# A minibinder against an actinomycete ferredoxin subunit

The starting design is a 93-residue minibinder that lays a five-stranded sheet against a ferredoxin subunit from Actinomycetes. Every structure here is modelled, and every verdict on binding is a prediction drawn from the modelled interface, not a measurement.

Target sequence: MRTKIADIADLDAADGKMRVRFDQYDILITRIDGAVHAIDNRCSHAGIPLHKGRVRKCVVTCPSHLAKFDVRDGSIVRGPVEGHPDNVEPQEVFPVDLEDGAIYADLPEKVSSRWT

Starting binder sequence: QFEYLYDKGFILLYYADDDGIYVFEKDIGNIKVYLLLENDGDTVDIFYVFKRYYDDGDLYDFELLDTDSIYIEISEIENTVDDILKKVYEKLQ

Predicted structure:
């Protein structure tokens, strides 16, 4: 389902990192070198909001146990430094497109996160 | 190279030499402090996390008290860590 999730101007005002949460969705939106990506904001390891972590280049670091994910495809860059290291999974990616200064995401009816 | 961190009671939890990443931890009362340092030559990024654990043995049952990233010259690390530690002591009960 194609859904408007943000305005580009708001994302840029937030220095290319913002959280949007509505219905069953909790989304981390990033803009890096002009590219916009959207992933599930709930860290797969512990459900901690990723937007409270650090985004450097294309990598977000979860503030709980320091798992690292690529914001472009949700892949695990590095597992957690503590906790249950086998519980980490790639972050779900929501494909985005830009139209008339707005960001639209293709949102599934059911998200894959177990931390909902 | 991080002798001042060891002098402050931090323990090196993790080191990734290929990435220049160091993770230090220290317990201050019921607050666990992480310092993630990403060394970039003359500068360092310090991402810090303060977590308060409850006395129930569950590593996932905690309160996230504070997080921030500080990008500094490597010569400023000791003063920056001292400032971070002051913030931790302000959060103790």
């Amino acid at each position: 389902m194609r859904t408007k999730i943000a305005d580009i101007a708001d994302l840029d005002a937030a220095d290319g990192k913002m959280r949007v949460r509505f219905d069953q969705y909790d989304i981390l939106i990033t803009r890096i070198d002009g590219a916009v990506h959207a992933i599930d904001n709930r860290c797969s390891h512990a459900g901690i909001p990723l937007h409270k972590g650090r985004v450097r280049k294309c990598v977000v670091t979860c503030p709980s146990h320091l798992a690292k994910f690529d914001v472009r495809d949700g892949s695990i860059v590095r597992g957690p430094v503590e906790g249950h290291p086998d519980n980490v999974e790639p972050q779900e990616v929501f494909p985005v497109d830009l139209e008339d200064g707005a960001i639209y995401a293709d949102l599934p009816e059911k998200v894959s996160s177990r931390w909902t | 190279q991080f002798e001042y961190l060891y002098d402050k009671g931090f323990i090196l939890l993790y080191y990734a030499d290929d990435d220049g990443i160091y993770v230090f931890e220290k317990d201050i009362g019921n607050i666990k402090v992480y310092l993630l340092l990403e060394n970039d030559g003359d500068t360092v990024d310090i991402f810090y996390v303060f977590k308060r654990y409850y006395d129930d043995g569950d590593l996932y049952d905690f309160e996230l008290l504070d997080t921030d990233s500080i990008y500094i010259e490597i010569s400023e690390i000791e003063n920056t860590v001292d400032d971070i530690l002051k913030k931790v002591y302000e959060k103790l009960q």

In the middle of the sheet, binder Phe47, Val49 and Leu64 gather around target Pro63. To one side, binder Glu38, Asp40 and Asp45 form salt bridges within a basic patch made of target Arg54, Arg56 and Lys68. To the other, binder Tyr34 hydrogen-bonds to target Glu82, while the binder's Tyr60 reaches from a loop to target His45, His65 and His84. Each trial modifies the incumbent, the best design so far.

## Trial 1: E38L, F47Y and K51R

Together, E38L, F47Y and K51R are predicted to be deleterious. No reliable bound arrangement emerges, so the new contacts are unknown. Leucine cannot keep binder Glu38's salt bridges to target Arg56 and Lys68, a plausible cost. But the hydroxyl added at position 47, by target Pro63, or the larger group at 51, by target Ser64, could also be responsible.

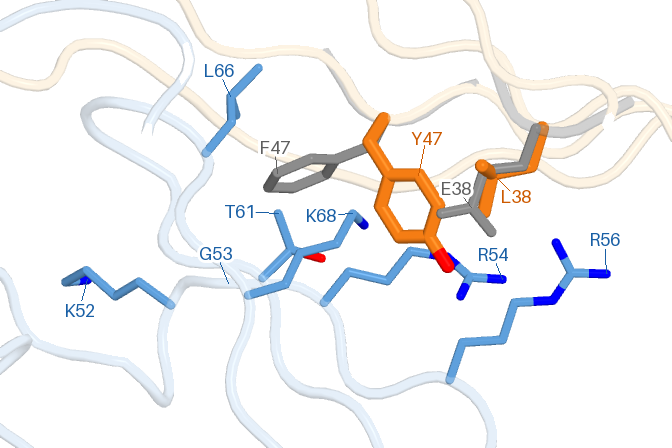
F47Y and E38L laid onto the earlier pose near target Arg54, Arg56 and Lys68, with old side chains gray, new ones orange and target residues blue. Only one of the repeated predictions is pictured each time, with dashes for its possible hydrogen bonds; a bond that most other predictions lack is treated as absent in the text.

## Trial 2: L36F

L36F is predicted to be neutral. On the binder's third strand, Leu36 only grazes target Thr61, Leu66 and Lys68, whereas phenylalanine rests against Arg54, Thr61 and Leu66. Contacts are traded elsewhere, including the loss of binder Asp19's salt bridge to target Arg78, and the fuller packing brings no net gain. Leucine stays.

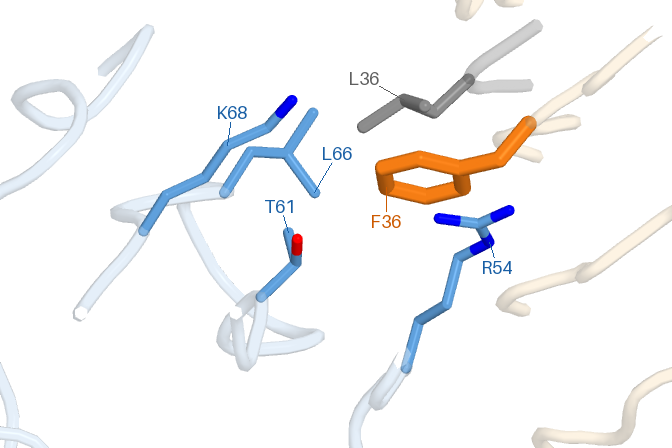
L36F beside target Arg54, Thr61, Leu66 and Lys68.

## Trial 3: E25D, L36I and E38Q

With E25D, L36I and E38Q, computed binding goes down, and the model cannot place the binder with confidence. Aspartate retains the negative charge that binder Glu25 holds near target Glu82, isoleucine remains hydrophobic, and glutamine removes the charge facing target Arg56 and Lys68. Both setbacks so far neutralize binder Glu38, which suggests its charge matters, though neither isolates it.

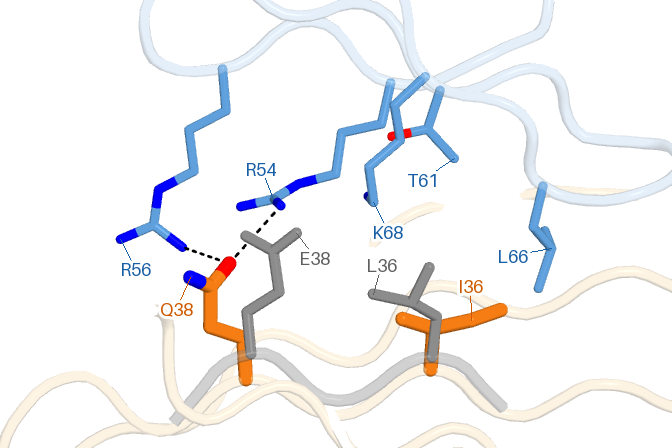
E38Q and L36I near target Arg54, Arg56, Leu66 and Lys68.

## Trial 4: L36Q, K51I and F62E

The predicted effect of L36Q, K51I and F62E is negative, again without a trustworthy pose. Isoleucine cannot make binder Lys51's side-chain hydrogen bond to the backbone of target Ser64, and glutamate puts a charge where binder Phe62 lies against target Ile48 and Ser64. Either could hurt, and the role of glutamine at 36 cannot be separated from theirs.

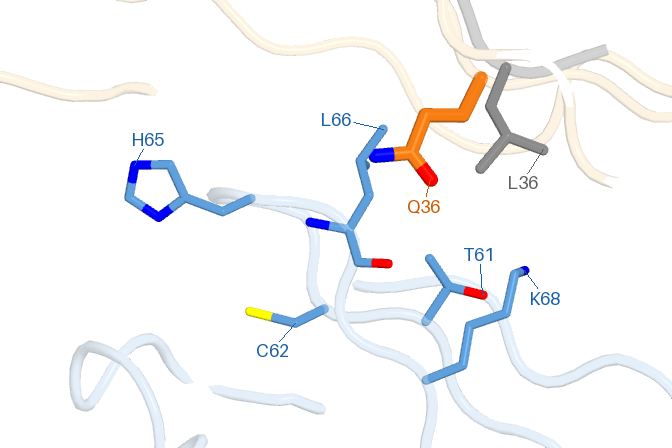
L36Q laid onto the earlier pose near target Thr61, Leu66 and Lys68.

## Trial 5: V49F and Y60W

V49F with Y60W is predicted to be tolerated, with no gain. The binder's Phe49 keeps target Pro63 and also reaches Leu66. Its Trp60 covers much the same surface as tyrosine, plus target Gly83, but gives up hydrogen bonds to His45 and the His84 backbone. Added bulk may simply offset lost polar contacts, and the incumbent stands.

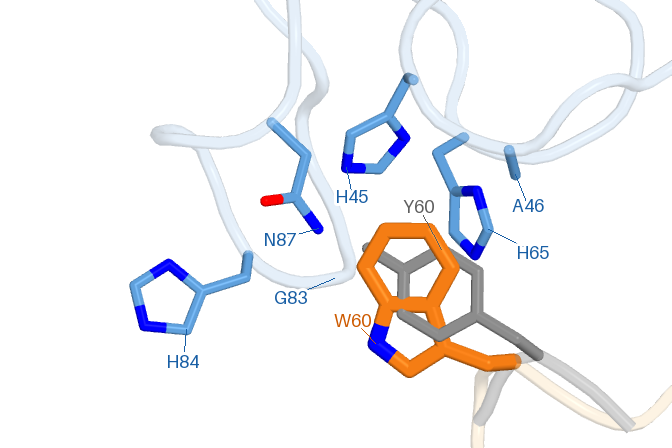
Y60W among target His45, Ala46, His65, Gly83 and His84.

## Trial 6: D40E

D40E leaves computed binding essentially unchanged and is not kept. Either acid at binder position 40 forms a salt bridge with target Arg56, so the extra methylene appears to matter little against this flexible partner.

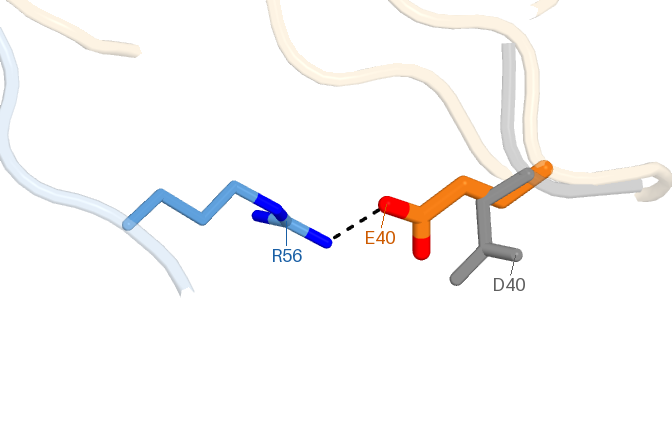
D40E facing target Arg56.

## Trial 7: L36D

L36D is predicted to be strongly beneficial. Where leucine made only glancing contact, the binder's Asp36 forms salt bridges with target Arg54, Lys68 and Arg78, plus a hydrogen bond to Arg54 involving the backbone. Target Arg78 loses its bridge to binder Asp19 and its hydrogen bond to binder Tyr14, evidently an affordable exchange.

This site seems to want charge: a carboxylate can draw the surrounding basic groups together, as phenylalanine, isoleucine and glutamine cannot. The variant becomes the incumbent.

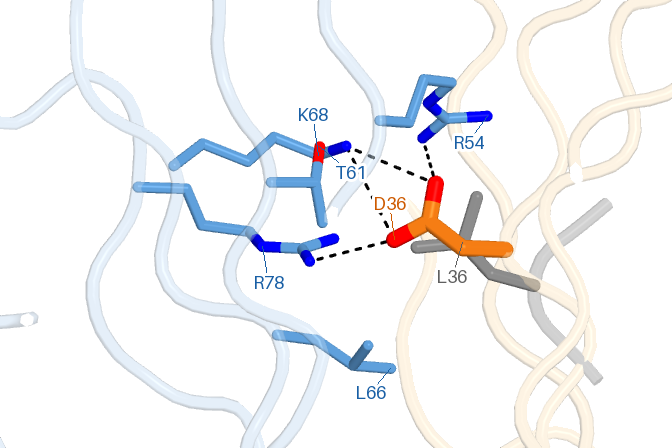
L36D amid target Arg54, Lys68 and Arg78.

## Trial 8: V23Y and L64I

V23Y paired with L64I is predicted to be damaging. On the binder's second strand, Tyr23 keeps valine's contacts with target Leu66 and Val81 and extends to Lys68, while binder Asp36 loses its bridge to target Arg78. The large ring may disturb that charged cluster. However, binder Ile64 also loses leucine's contact with target Lys52, so the blame remains unassigned.

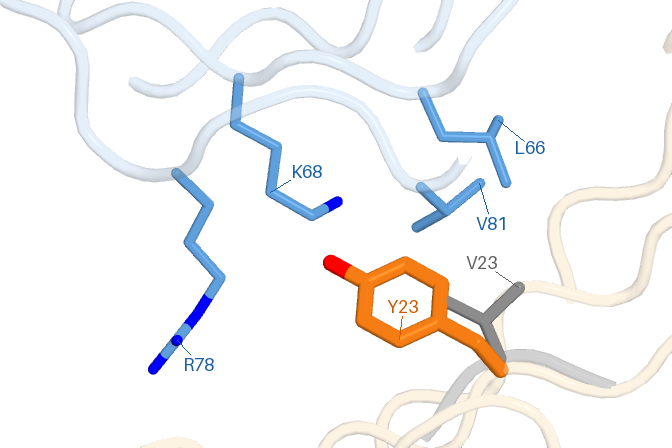
V23Y near target Leu66, Lys68, Arg78 and Val81.

## Trial 9: K51H

On its own, K51H is predicted to be neutral. The binder's histidine preserves lysine's hydrogen bond to the target Ser64 backbone, adds one to the Pro63 backbone and leans on Ser64. Losses elsewhere, including binder Asp36's hydrogen bond to target Arg54, may cancel these gains. The incumbent is retained.

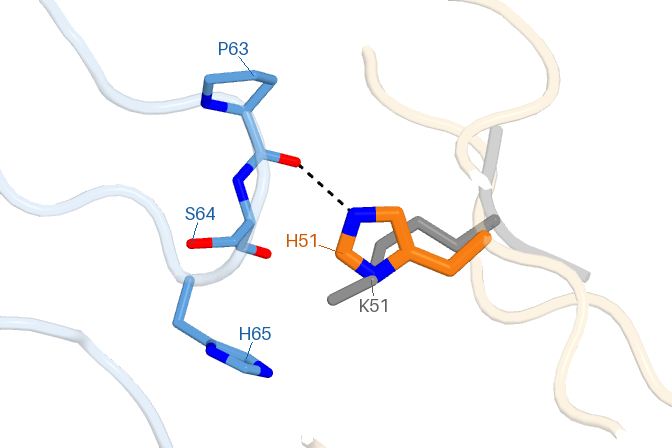
K51H beside target Pro63, Ser64 and His65.

## Trial 10: D83E

Computed binding holds steady with D83E. This position in the binder's second helix makes no lasting target contact with either acid, and the substitution is dropped.

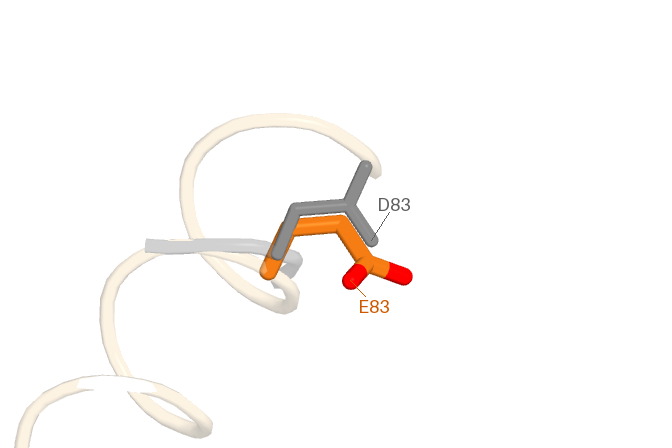
D83E, with no target residue close enough to draw.

## Trial 11: Y54L

Y54L is likewise predicted to be neutral. Neither tyrosine nor leucine in this binder loop consistently engages the target, so the incumbent keeps its tyrosine.

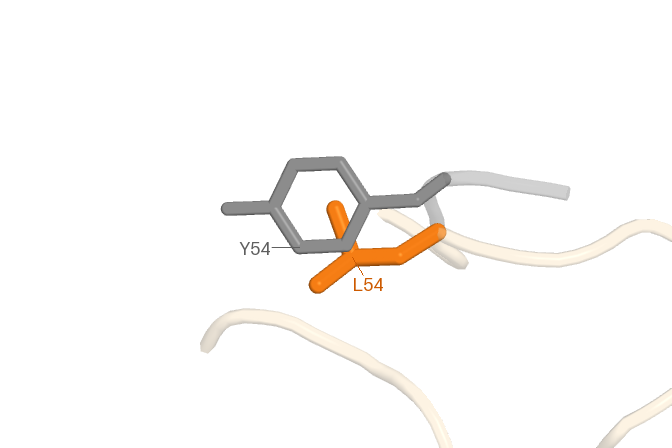
Y54L, with no target residue within drawing range.

## Trial 12: L13I and Y71V

For L13I and Y71V together, the predicted effect is negative. Binder Leu13 touches target Val81 and Glu82, but isoleucine keeps only Val81. Valine at binder position 71 loses tyrosine's faint contact with target Arg56, and binder Tyr34 stops resting on target Glu82. These modest losses may add up, though they do not clearly explain the result.

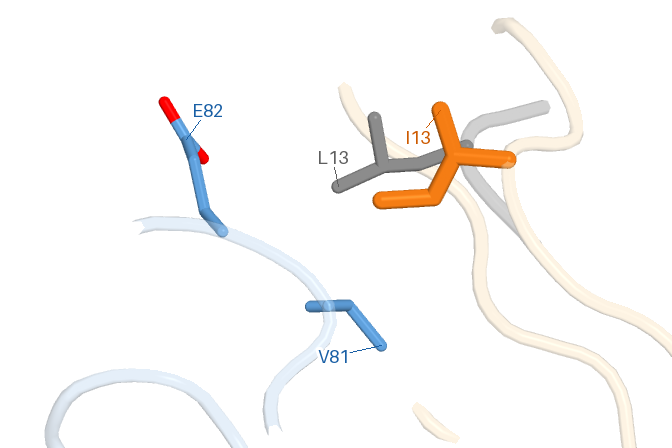
L13I next to target Val81 and Glu82.

## Trial 13: Y6F, E25K and D45N

The combination of Y6F, E25K and D45N is predicted to be neutral. The binder's Lys25 turns a like-charge encounter with target Glu82 into a salt bridge. Meanwhile its Asn45 trades aspartate's bridges to target Arg54 and Arg56 for a hydrogen bond to Arg54, and position 6 stays out of contact. A gain and a loss may be cancelling, and nothing is carried forward.

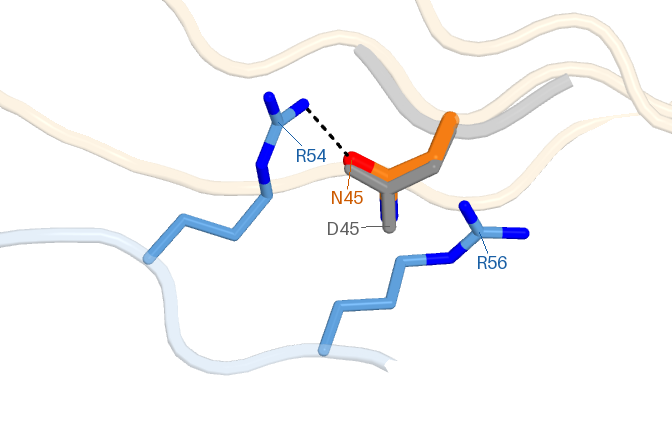
D45N facing target Arg54 and Arg56.

## Trial 14: V23T, E25K and K51H

Computed binding goes up with V23T, E25K and K51H. The binder's Thr23 gives up target Leu66 but still touches Val81, and its hydroxyl offers a hydrogen bond to Arg78 without tyrosine's bulk. Binder Lys25 again pairs with target Glu82, now with Asp45 left intact, and binder His51 hydrogen-bonds to the target Pro63 backbone.

Since K51H alone was neutral, positions 23 and 25 are tempting explanations, but neither is tested by itself. All three substitutions enter the incumbent.

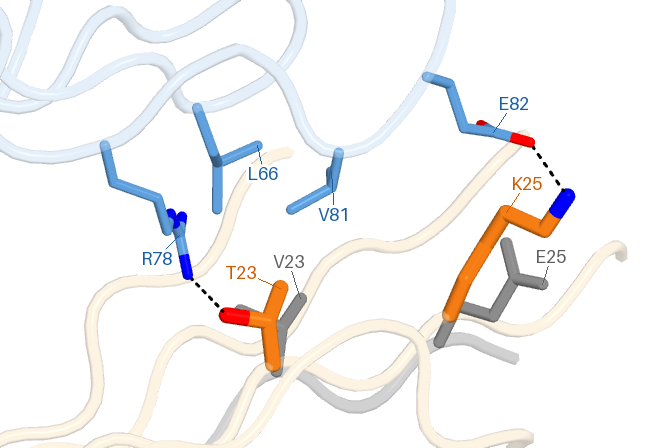
V23T and E25K near target Leu66, Arg78, Val81 and Glu82.

## Trial 15: K25R, Y34F and Y53F

K25R, Y34F and Y53F are predicted to be tolerated but no better. Arginine at binder position 25 preserves the bridge to target Glu82. Binder Phe34 loses the hydrogen bond to Glu82 and the contact with Val81, and Phe53 loses a marginal touch on target His65. A new bridge from binder Lys32 to target Glu82 may compensate. The incumbent stays.

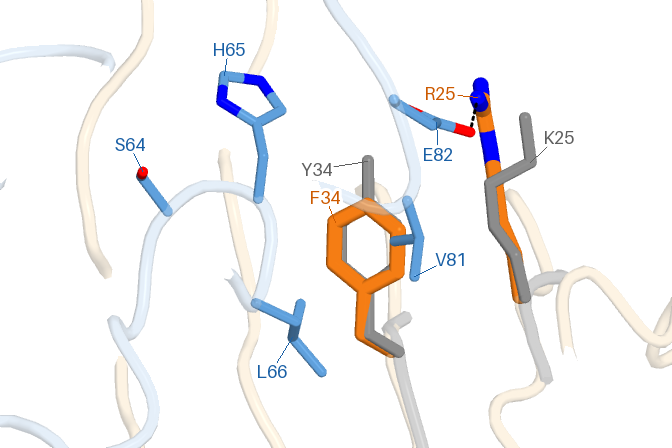
Y34F and K25R near target Leu66, Val81 and Glu82.

## Trial 16: T43N and Y60L

T43N with Y60L is predicted to be advantageous. Binder position 43 has no stable target contact before or after. The binder's Leu60 touches only target His84, surrendering tyrosine's hydrogen bonds and its packing against His45, Ala46 and His65.

Meanwhile binder Tyr34 and His51 settle against target His65, and binder Phe47 regains target Leu66. A smaller loop residue may let the sheet seat more closely, but the contacts do not establish this, and T43N could contribute. Both substitutions are kept.

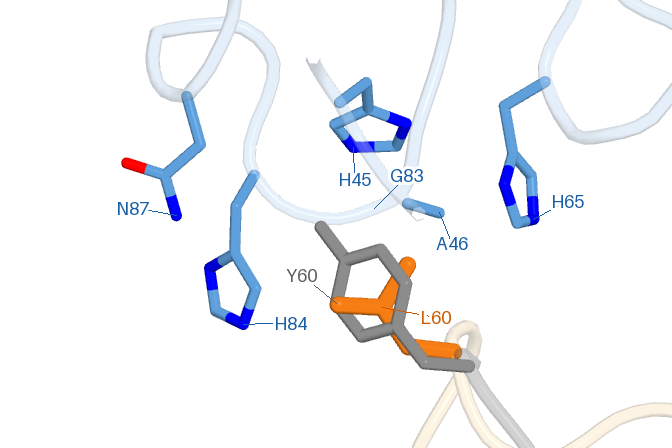
Y60L near target His45, Ala46, His65 and His84.

## The resulting design

This last incumbent is the overall best, carrying V23T, E25K, L36D, T43N, K51H and Y60L. Its interface is confidently modelled, and its predicted binding is far better than that of the start.

Final binder sequence: QFEYLYDKGFILLYYADDDGIYTFKKDIGNIKVYLDLENDGDNVDIFYVFHRYYDDGDLLDFELLDTDSIYIEISEIENTVDDILKKVYEKLQ

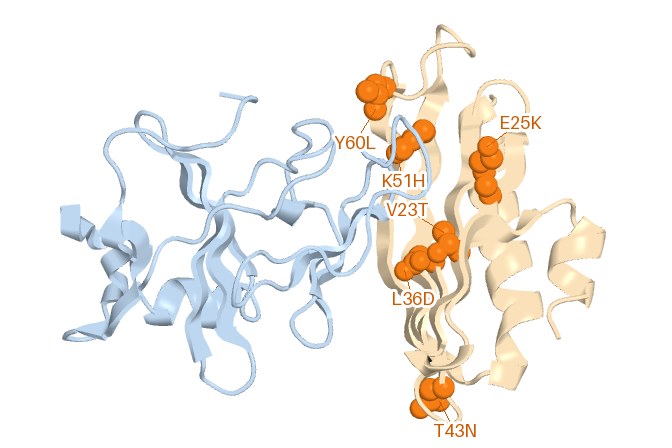
The final complex, with the target pale blue, the binder pale orange and side chains that differ from the start as orange spheres.

## What this target wants

Above all, the predictions favor acids facing target Arg54, Arg56, Lys68 and Arg78. Binder Asp36 is the clearest case, supported by Glu38, Asp45 and either acid at 40. Near target Glu82 the preference appears to reverse, with lysine or arginine suiting binder position 25.

Between these charged regions, the favored design keeps hydrophobic Phe47, Val49 and Leu64 around target Pro63, Phe62 against target Ile48, and Leu13 and Tyr34 against target Val81. It also has a small polar residue at 23, a hydrogen-bond donor at 51 and leucine at 60, though support for these comes from combined substitutions.

Extra aromatic bulk brings no predicted gain at 36, or at 49 and 60 together. Neutralizing Glu38, charging position 62 and enlarging position 23 each appear only in combinations with poorer predicted binding, so they are best avoided until tested alone.